Sequence edits in a minibinder against a DUF4878 protein

The target was a bacterial DUF4878 domain-containing protein, with this sequence: MKKYMMIVSLLFLSACKNEDIQKSVKNCLNELSNQPSEAVFDKCFYYENEFQRQLSINFENVLPKLFNNYGGIAEIKVDILNSSNNSAEVQIITKFNNGFVKNEKRKMVKIDNLWKMSADIIK

The starting design was a 76-residue minibinder: MKKHLKKKPSPKRRQEVINFFEDVLENATDPKDRKFLKKAVKKYVALAKAASTALELANVFGDFMEDLADYIFKNH

Co-folded model of the target and the binder:
């Protein structure tokens, strides 16, 4: 009885964590497509160094142009490939209204209770 | 402004930015896109090689991405 309650509790925590990861990715992609800002980039991504951060922020003026050229985001699917307490790997499938589909893998890290995506612009 | 961004970029960082530009061209298949990209990559590789600071190198990257986005918007 005691072991089943602990196992059930762990399953619920994993489901809540997965929803938080998926919600973070979806909210970030929507904000980046509509109103990107330095604050949105810092909220949505973790950076290994200041140069990588500056490269990422330089997309600020570019992202609305690119998303609008594809007709905007129609759908975002986020599949969690693996996860731990503070890290995850996700598959992100973004469908655009012009029919284009972007498929990407991203590592994610939980920092200060925020799930952030890796900034994978230049490795 | 961070102090590291005012320093001269390492050869590795320059080459990483240059490789990114060249990879965009290499992955393009449409002949009209490749014609645009050949000109753009030549220009921005030269600018990346000439950048005096890491910040200037990052701005060269950003300018390339803006030109690419403008091209895509006008032609697709």
């Amino acid at each position: 009885m005691k072991k089943y309650m602990m196992i059930v509790s762990l399953l619920f925590l994993s489901a809540c964590k997965n929803e938080d990861i998926q919600k973070s990715v979806k909210n970030c992609l929507n904000e980046l497509s509509n109103q990107p800002s330095e604050a949105v980039f810092d909220k949505c991504f973790y950076y290994e160094n200041e140069f990588q951060r500056q490269l990422s922020i330089n997309f600020e003026n570019v992202l609305p142009k690119l998303f609008n050229n594809y007709g905007g985001i129609a759908e975002i699917k986020v599949d969690i490939l693996n996860s731990s307490n503070n890290s995850a790997e996700v598959q992100i499938i973004t469908k655009f209204n012009n029919g284009f589909v972007k498929n990407e893998k991203r590592k994610m890290v939980k920092i200060d209770n925020l799930w952030k995506m890796s900034a994978d612009i230049i490795k | 402004m961070k102090k590291h961004l005012k320093k001269k970029p390492s050869p590795k960082r320059r080459q990483e930015v240059i490789n990114f530009f060249e990879d965009v061209l290499e992955n393009a298949t449409d002949p009209k896109d490749r014609k645009f990209l050949k000109k753009a990559v030549k220009k921005y590789v030269a600018l990346a090689k000439a950048a005096s600071t890491a910040l200037e190198l990052a701005n060269v990257f950003g300018d390339f991405m803006e030109d690419l986005a403008d091209y895509i918007f006008k032609n697709h």

Every structure and every effect on binding described here was predicted by computation rather than measured.

The first design combined p.Leu5Glu and p.Phe20Tyr. Leu5, in the binder's first helix, rested against target Glu50 and Phe51, while Phe20, in the second, grazed target Ile121. Once these edits were introduced, the predicted interaction weakened relative to the start, which remained the running best. The binder could not be placed reliably. A glutamate near target Glu50 may have been repelled, but neither edit was tested alone.

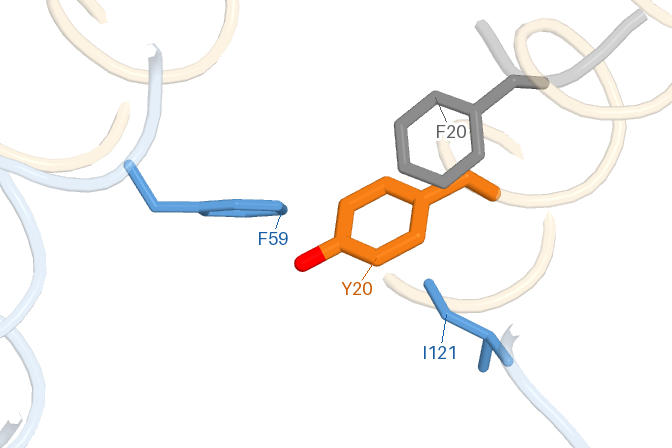
The edit p.Phe20Tyr near target Phe59 and Ile121, with the old side chain gray, the new one orange and target residues blue. Dashes in these pictures mark polar contacts in a single prediction; the text counts only contacts that most of the models share.

The next design made p.Phe61Asp and p.Ala69Lys in the binder's fourth helix. Phe61 lay against target Leu55, Phe59 and Ile122, and Ala69 against target Lys65 and Leu66. With this pair, affinity was expected to decrease. No dependable pose emerged, though an acid among hydrophobic residues and a lysine beside another lysine were both plausible liabilities.

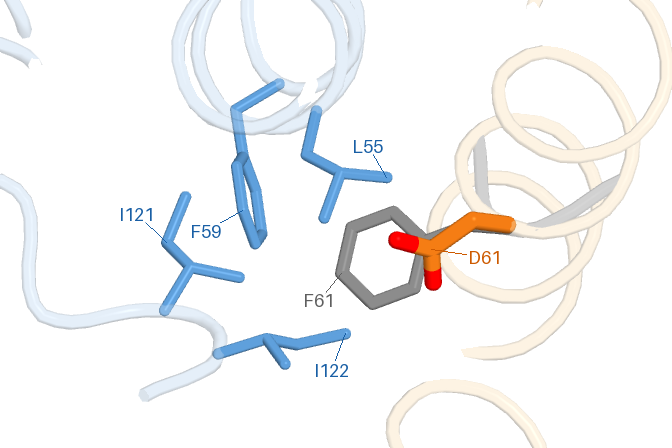
The edit p.Phe61Asp, laid onto the earlier pose, with target Leu55, Phe59, Ile121 and Ile122.

Another design paired p.Leu5Pro with p.Phe20Tyr, again replacing the leucine on target Glu50 and Phe51 and the phenylalanine near target Ile121. Its predicted affinity was lower than that of the running best. The binding geometry was uncertain. Proline may have disturbed the first helix, although the tyrosine could also have contributed.

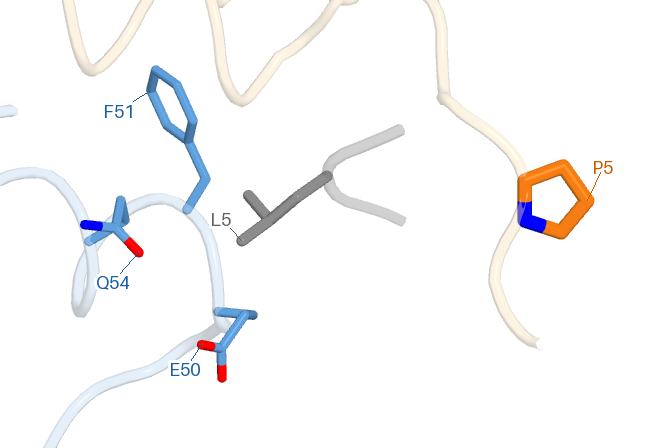
The edit p.Leu5Pro, laid onto the earlier pose, with target Glu50, Phe51 and Gln54.

The single edit p.Leu57Gly removed a fourth-helix side chain that leaned on target Phe51. Modelled binding strength seemed lower than for the running best, and the complex had no trustworthy arrangement. Glycine probably both uncovered the aromatic ring and loosened the helix.

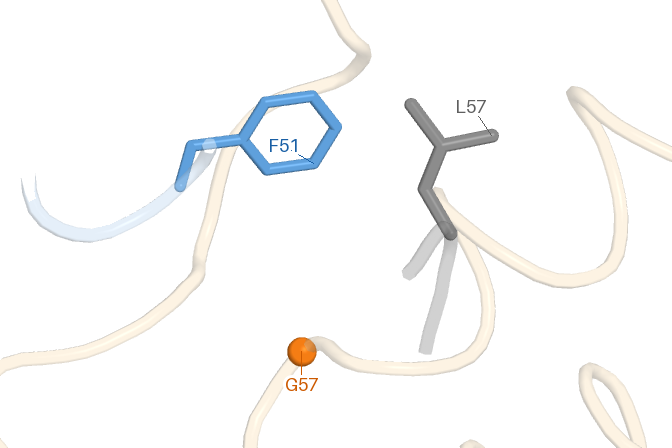
The edit p.Leu57Gly, laid onto the earlier pose, with target Phe51.

Next came p.Leu57Pro with p.Asn59Arg. Binder Leu57 touched target Phe51, while binder Asn59 only brushed target Asn58. Once both were in place, the computed interaction weakened. New contacts could not be assigned with confidence, but proline lacks the backbone hydrogen a helix relies on, and losing the leucine had already looked costly by itself.

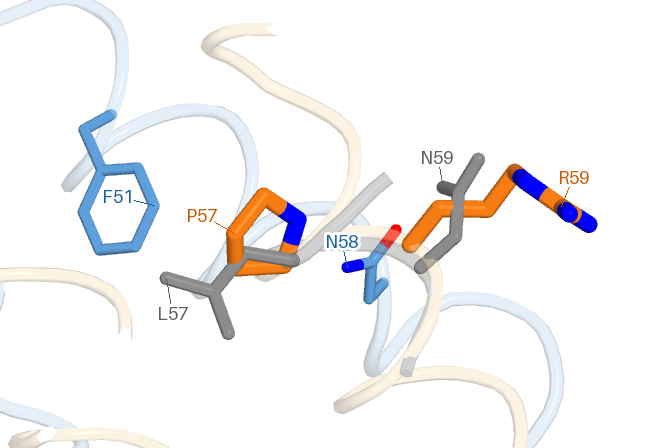
The edits p.Leu57Pro and p.Asn59Arg with target Phe51 and Asn58.

The edit p.Ala54Met lengthened another fourth-helix residue that touched target Phe51. In this case, affinity was predicted to increase greatly, and the design became the running best. Met54 still met Phe51, and binder Arg13 gained a hydrogen bond to the backbone of target Lys123. The long, flexible methionine probably covered the ring more fully than alanine could.

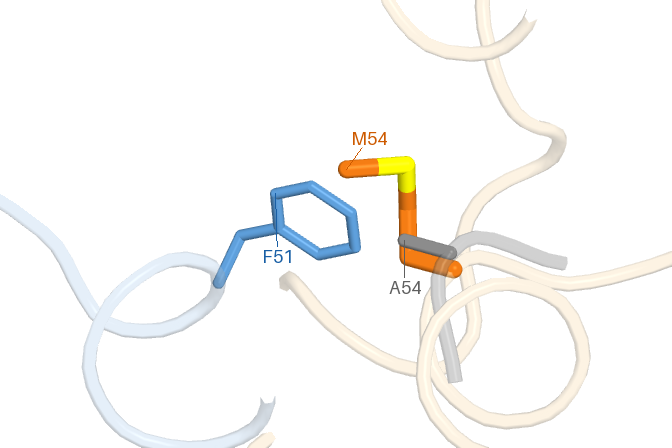
The edit p.Ala54Met with target Phe51.

On that background, p.Ala69Val enlarged a residue that now lay against target Leu66. Compared with the running best, predicted affinity was lower, and the edit was set aside. Val69 touched target Val62 instead, as did binder Glu66. Giving up Leu66 may have cost more than those contacts returned.

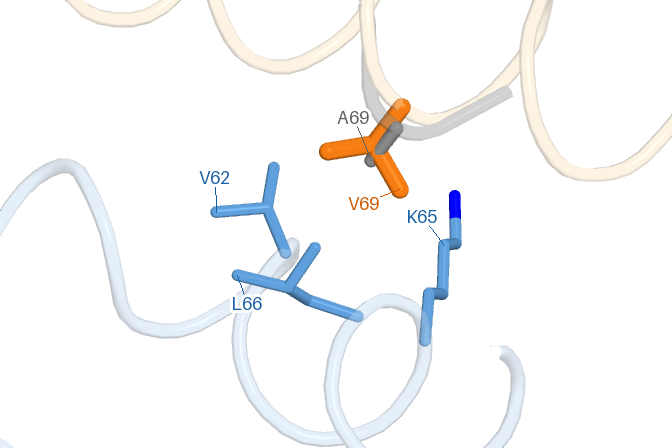
The edit p.Ala69Val with target Val62, Lys65 and Leu66.

The following design combined p.Glu16Arg, p.Ala69Val and p.Phe73Ile. In the binder's second helix, Glu16 rested on target Ile122. In the fourth, Ala69 met target Leu66 and Phe73 scarcely reached target Asn69. Computed binding strength seemed higher than for the running best, so all three edits were carried forward.

Binder Arg16 stayed on Ile122 and hydrogen-bonded to the backbone of target Lys123. Val69 now spanned target Val62, Lys65 and Leu66, while Ile73 met target Lys65, Leu66 and Asn69. Binder Phe20 and Phe61 also gained contact with Ile122. Valine had fared worse alone, so its fit may have depended on the isoleucine one turn away, but no single edit could be credited.

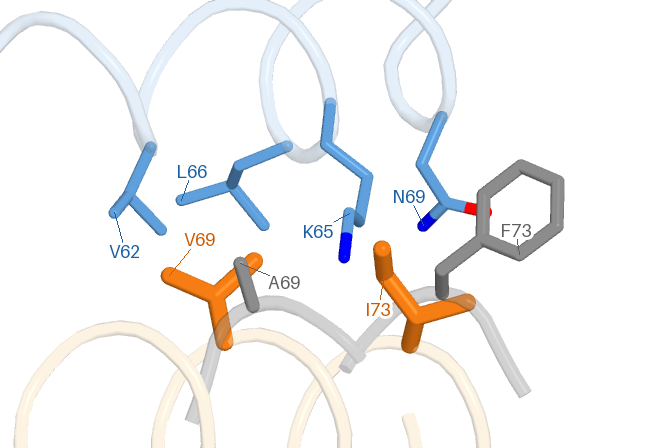
The edits p.Ala69Val and p.Phe73Ile with target Val62, Lys65, Leu66 and Asn69.

Then came p.Leu55Thr and p.Glu66Leu, both in the fourth helix. Binder Leu55 sat against target Gln54, and binder Glu66 formed a salt bridge with target Lys65. Once they were replaced, the modelled interaction weakened. Thr55 made no lasting contact, the new leucine touched target Asn61 and Val62, and binder Val69 and Ile73 both left target Leu66. The added hydrophobic surface apparently did not repay the lost packing and charge pairing.

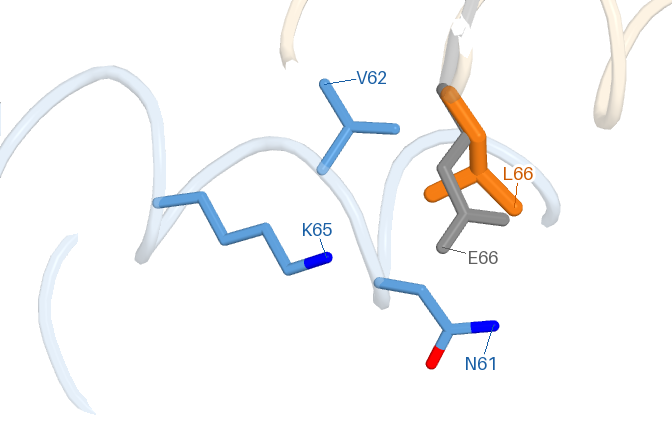
The edit p.Glu66Leu with target Asn61, Val62 and Lys65.

Another design joined p.His4Phe, p.Phe61Leu and p.Gly62Glu. His4, in the binder's first helix, touched target Glu50. In the fourth, Phe61 nestled among target Leu55, Phe59, Ile121 and Ile122, and Gly62 skimmed target Asn58 and Val62. With these edits, affinity was expected to fall sharply. No reliable pose was found. Leucine may have underfilled the ring's space, or glutamate may have crowded a close approach, but the effects could not be separated.

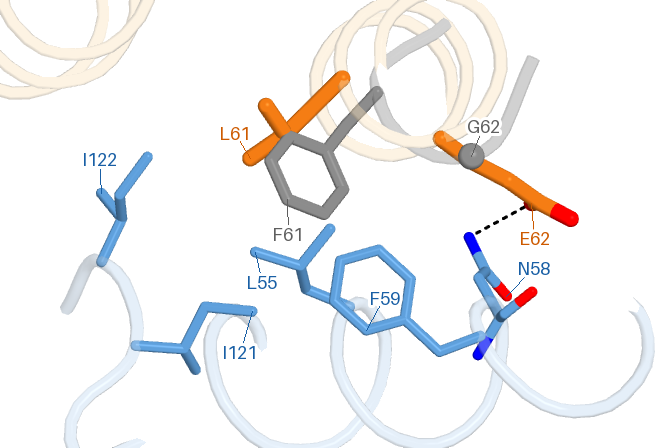
The edits p.Phe61Leu and p.Gly62Glu with target Leu55, Asn58, Phe59, Ile121 and Ile122.

The edit p.Ala58Leu altered a fourth-helix alanine that touched target Phe51 and Gln54 and hydrogen-bonded through its backbone to target Asn58. This variant's predicted affinity was below that of the running best. Leucine kept those contacts and added target Leu55, while binder Phe20, Phe61 and Met65 gained neighbours too. However, binder Leu5 lost target Glu50 and Gln54, and binder Val17 lost target Phe51. The extra bulk probably shifted the binder away from that end of the site.

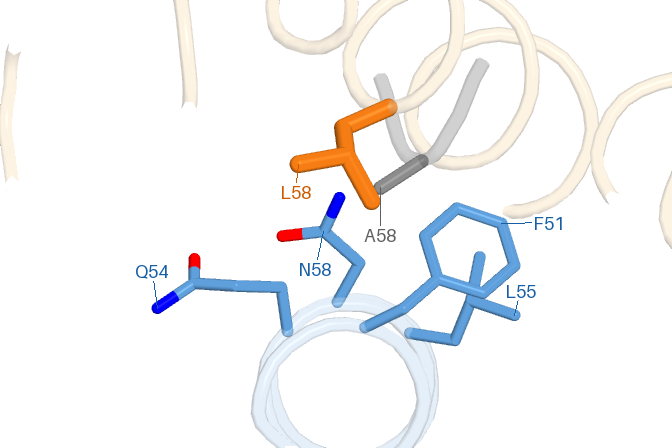
The edit p.Ala58Leu with target Phe51, Gln54, Leu55 and Asn58.

Next, p.Val69Glu replaced the valine lying across target Val62, Lys65 and Leu66. Modelled binding strength seemed far lower than for the running best. Glutamate kept only Val62, and binder Met1 lost target Glu50. Despite the nearby lysine, no salt bridge appeared, suggesting that this spot called for nonpolar packing.

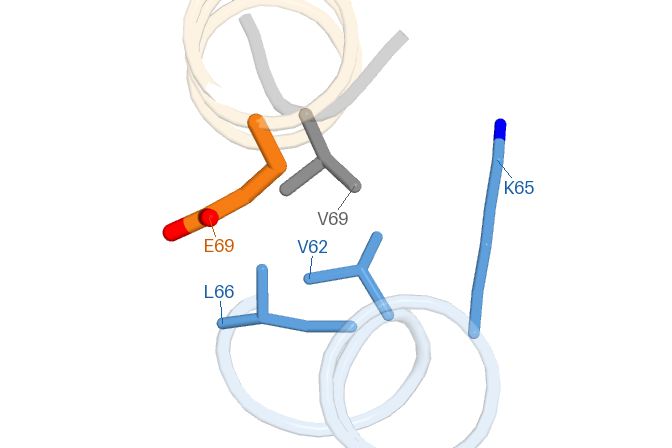
The edit p.Val69Glu with target Val62, Lys65 and Leu66.

The edit p.Val69Leu exchanged the same valine, with the same neighbours, for a longer hydrophobic residue. Once it was introduced, the predicted interaction weakened. Leucine preserved the valine's contacts, but binder Asp70 lost its salt bridge to target Lys65, and binder Ile73 lost target Lys65 and Leu66. The added length probably held the adjacent stretch of helix away.

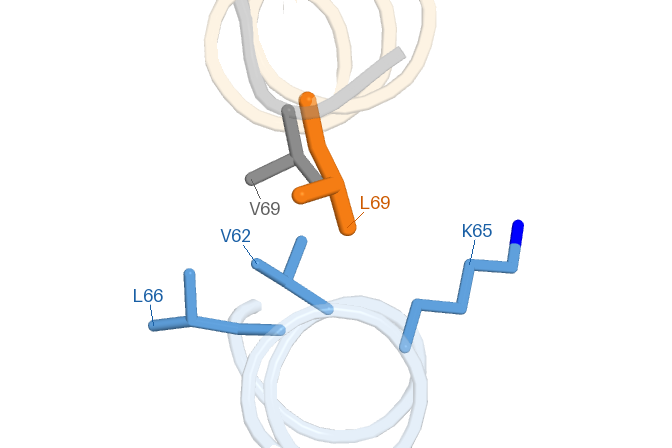
The edit p.Val69Leu with target Val62, Lys65 and Leu66.

A further design paired p.Ala58Lys with p.Asn59Thr. Binder Ala58 lay on target Phe51 and Gln54, with its backbone bonded to target Asn58, which binder Asn59 lightly touched. Here, affinity was expected to drop steeply. Lys58 hydrogen-bonded to Gln54 and kept the backbone bond but left Phe51, and Thr59 had no stable partner. Binder Met1 and Leu5 lost target Glu50, and binder Leu55 lost target Gln54. Crowding at position 58 again seemed likely, though the threonine may have shared the blame.

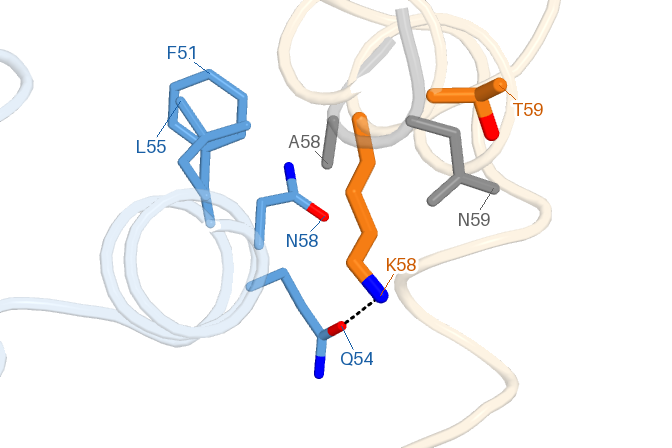
The edits p.Ala58Lys and p.Asn59Thr with target Phe51, Gln54, Leu55 and Asn58.

Then came p.Arg16Met with p.Ile72Gln. Binder Arg16 touched target Ile122 and bonded to the backbone of target Lys123, while Ile72, in the binder's fourth helix, met target Leu66. Predicted affinity was higher, and this design became the running best. Met16 kept Ile122 without the hydrogen bond, and Gln72 kept Leu66. The contacts did not explain the gain, but they suggested that the arginine's bond was dispensable.

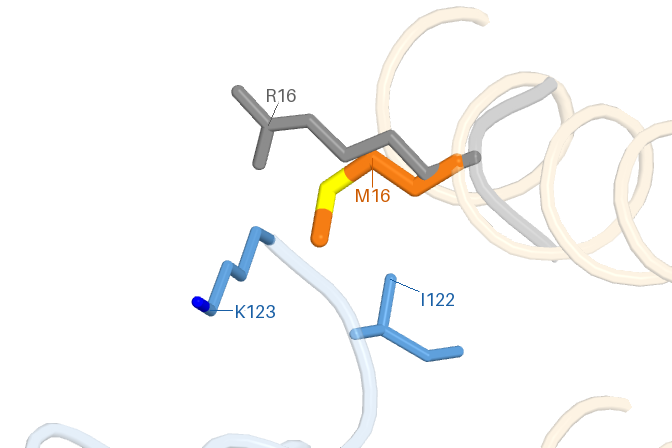
The edit p.Arg16Met with target Ile122 and Lys123.

On this new background, p.Val69Leu again replaced the valine touching target Val62, Lys65 and Leu66. Computed binding strength seemed far lower than for the running best. Leucine held those neighbours, but binder Asn59 lost a hydrogen bond to target Asn58, binder Gln72 left target Leu66, and binder Ile73 left target Lys65. As before, the larger residue appeared to fit at the expense of its surroundings.

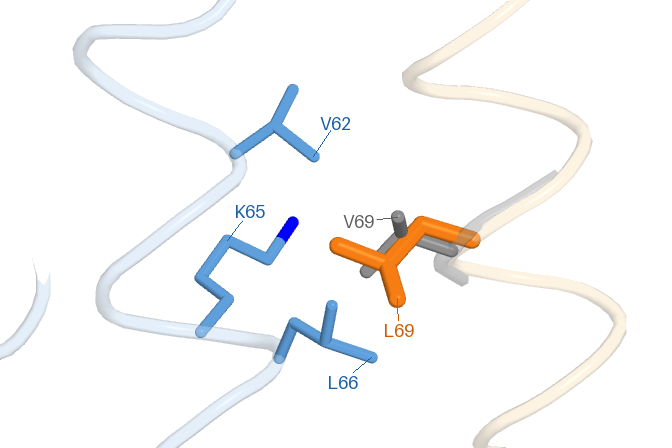
The edit p.Val69Leu with target Val62, Lys65 and Leu66.

The best design overall carried p.Glu16Met, p.Ala54Met, p.Ala69Val, p.Ile72Gln and p.Phe73Ile relative to the start. It was predicted to bind far better, with a confidently modelled interface, and had this sequence: MKKHLKKKPSPKRRQMVINFFEDVLENATDPKDRKFLKKAVKKYVALAKAASTMLELANVFGDFMEDLVDYQIKNH

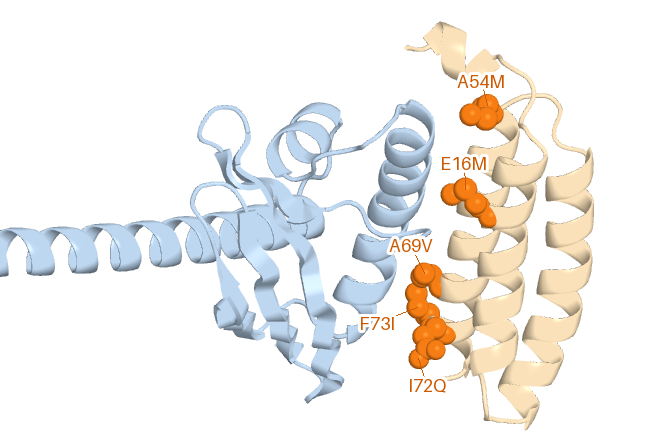
The whole final complex, with the target pale blue, the binder pale orange and side chains that differ from the start as orange spheres.

Taken together, the predictions favored a largely hydrophobic face on the binder's fourth helix. Met54 and Leu57 covered target Phe51, with the methionine giving the only gain traced to a single edit. A small Ala58 seemed to allow a close approach, and aromatic Phe61 occupied the patch of target Leu55, Phe59, Ile121 and Ile122, supported by binder Met16, Phe20 and Met65. Farther along, Val69 in the company of Ile73 suited target Val62, Lys65 and Leu66, while binder Glu66 and Asp70 paired with that lysine.

The predictions argued against glycine or proline at binder position 57, bulk at 58, and leucine or charge at 69. Designs that replaced binder Leu5, Leu55, Phe61 or Glu66 also fared worse, though always alongside other edits. Above all, the predictions favored side chains that filled their own space without lifting their neighbours off the target.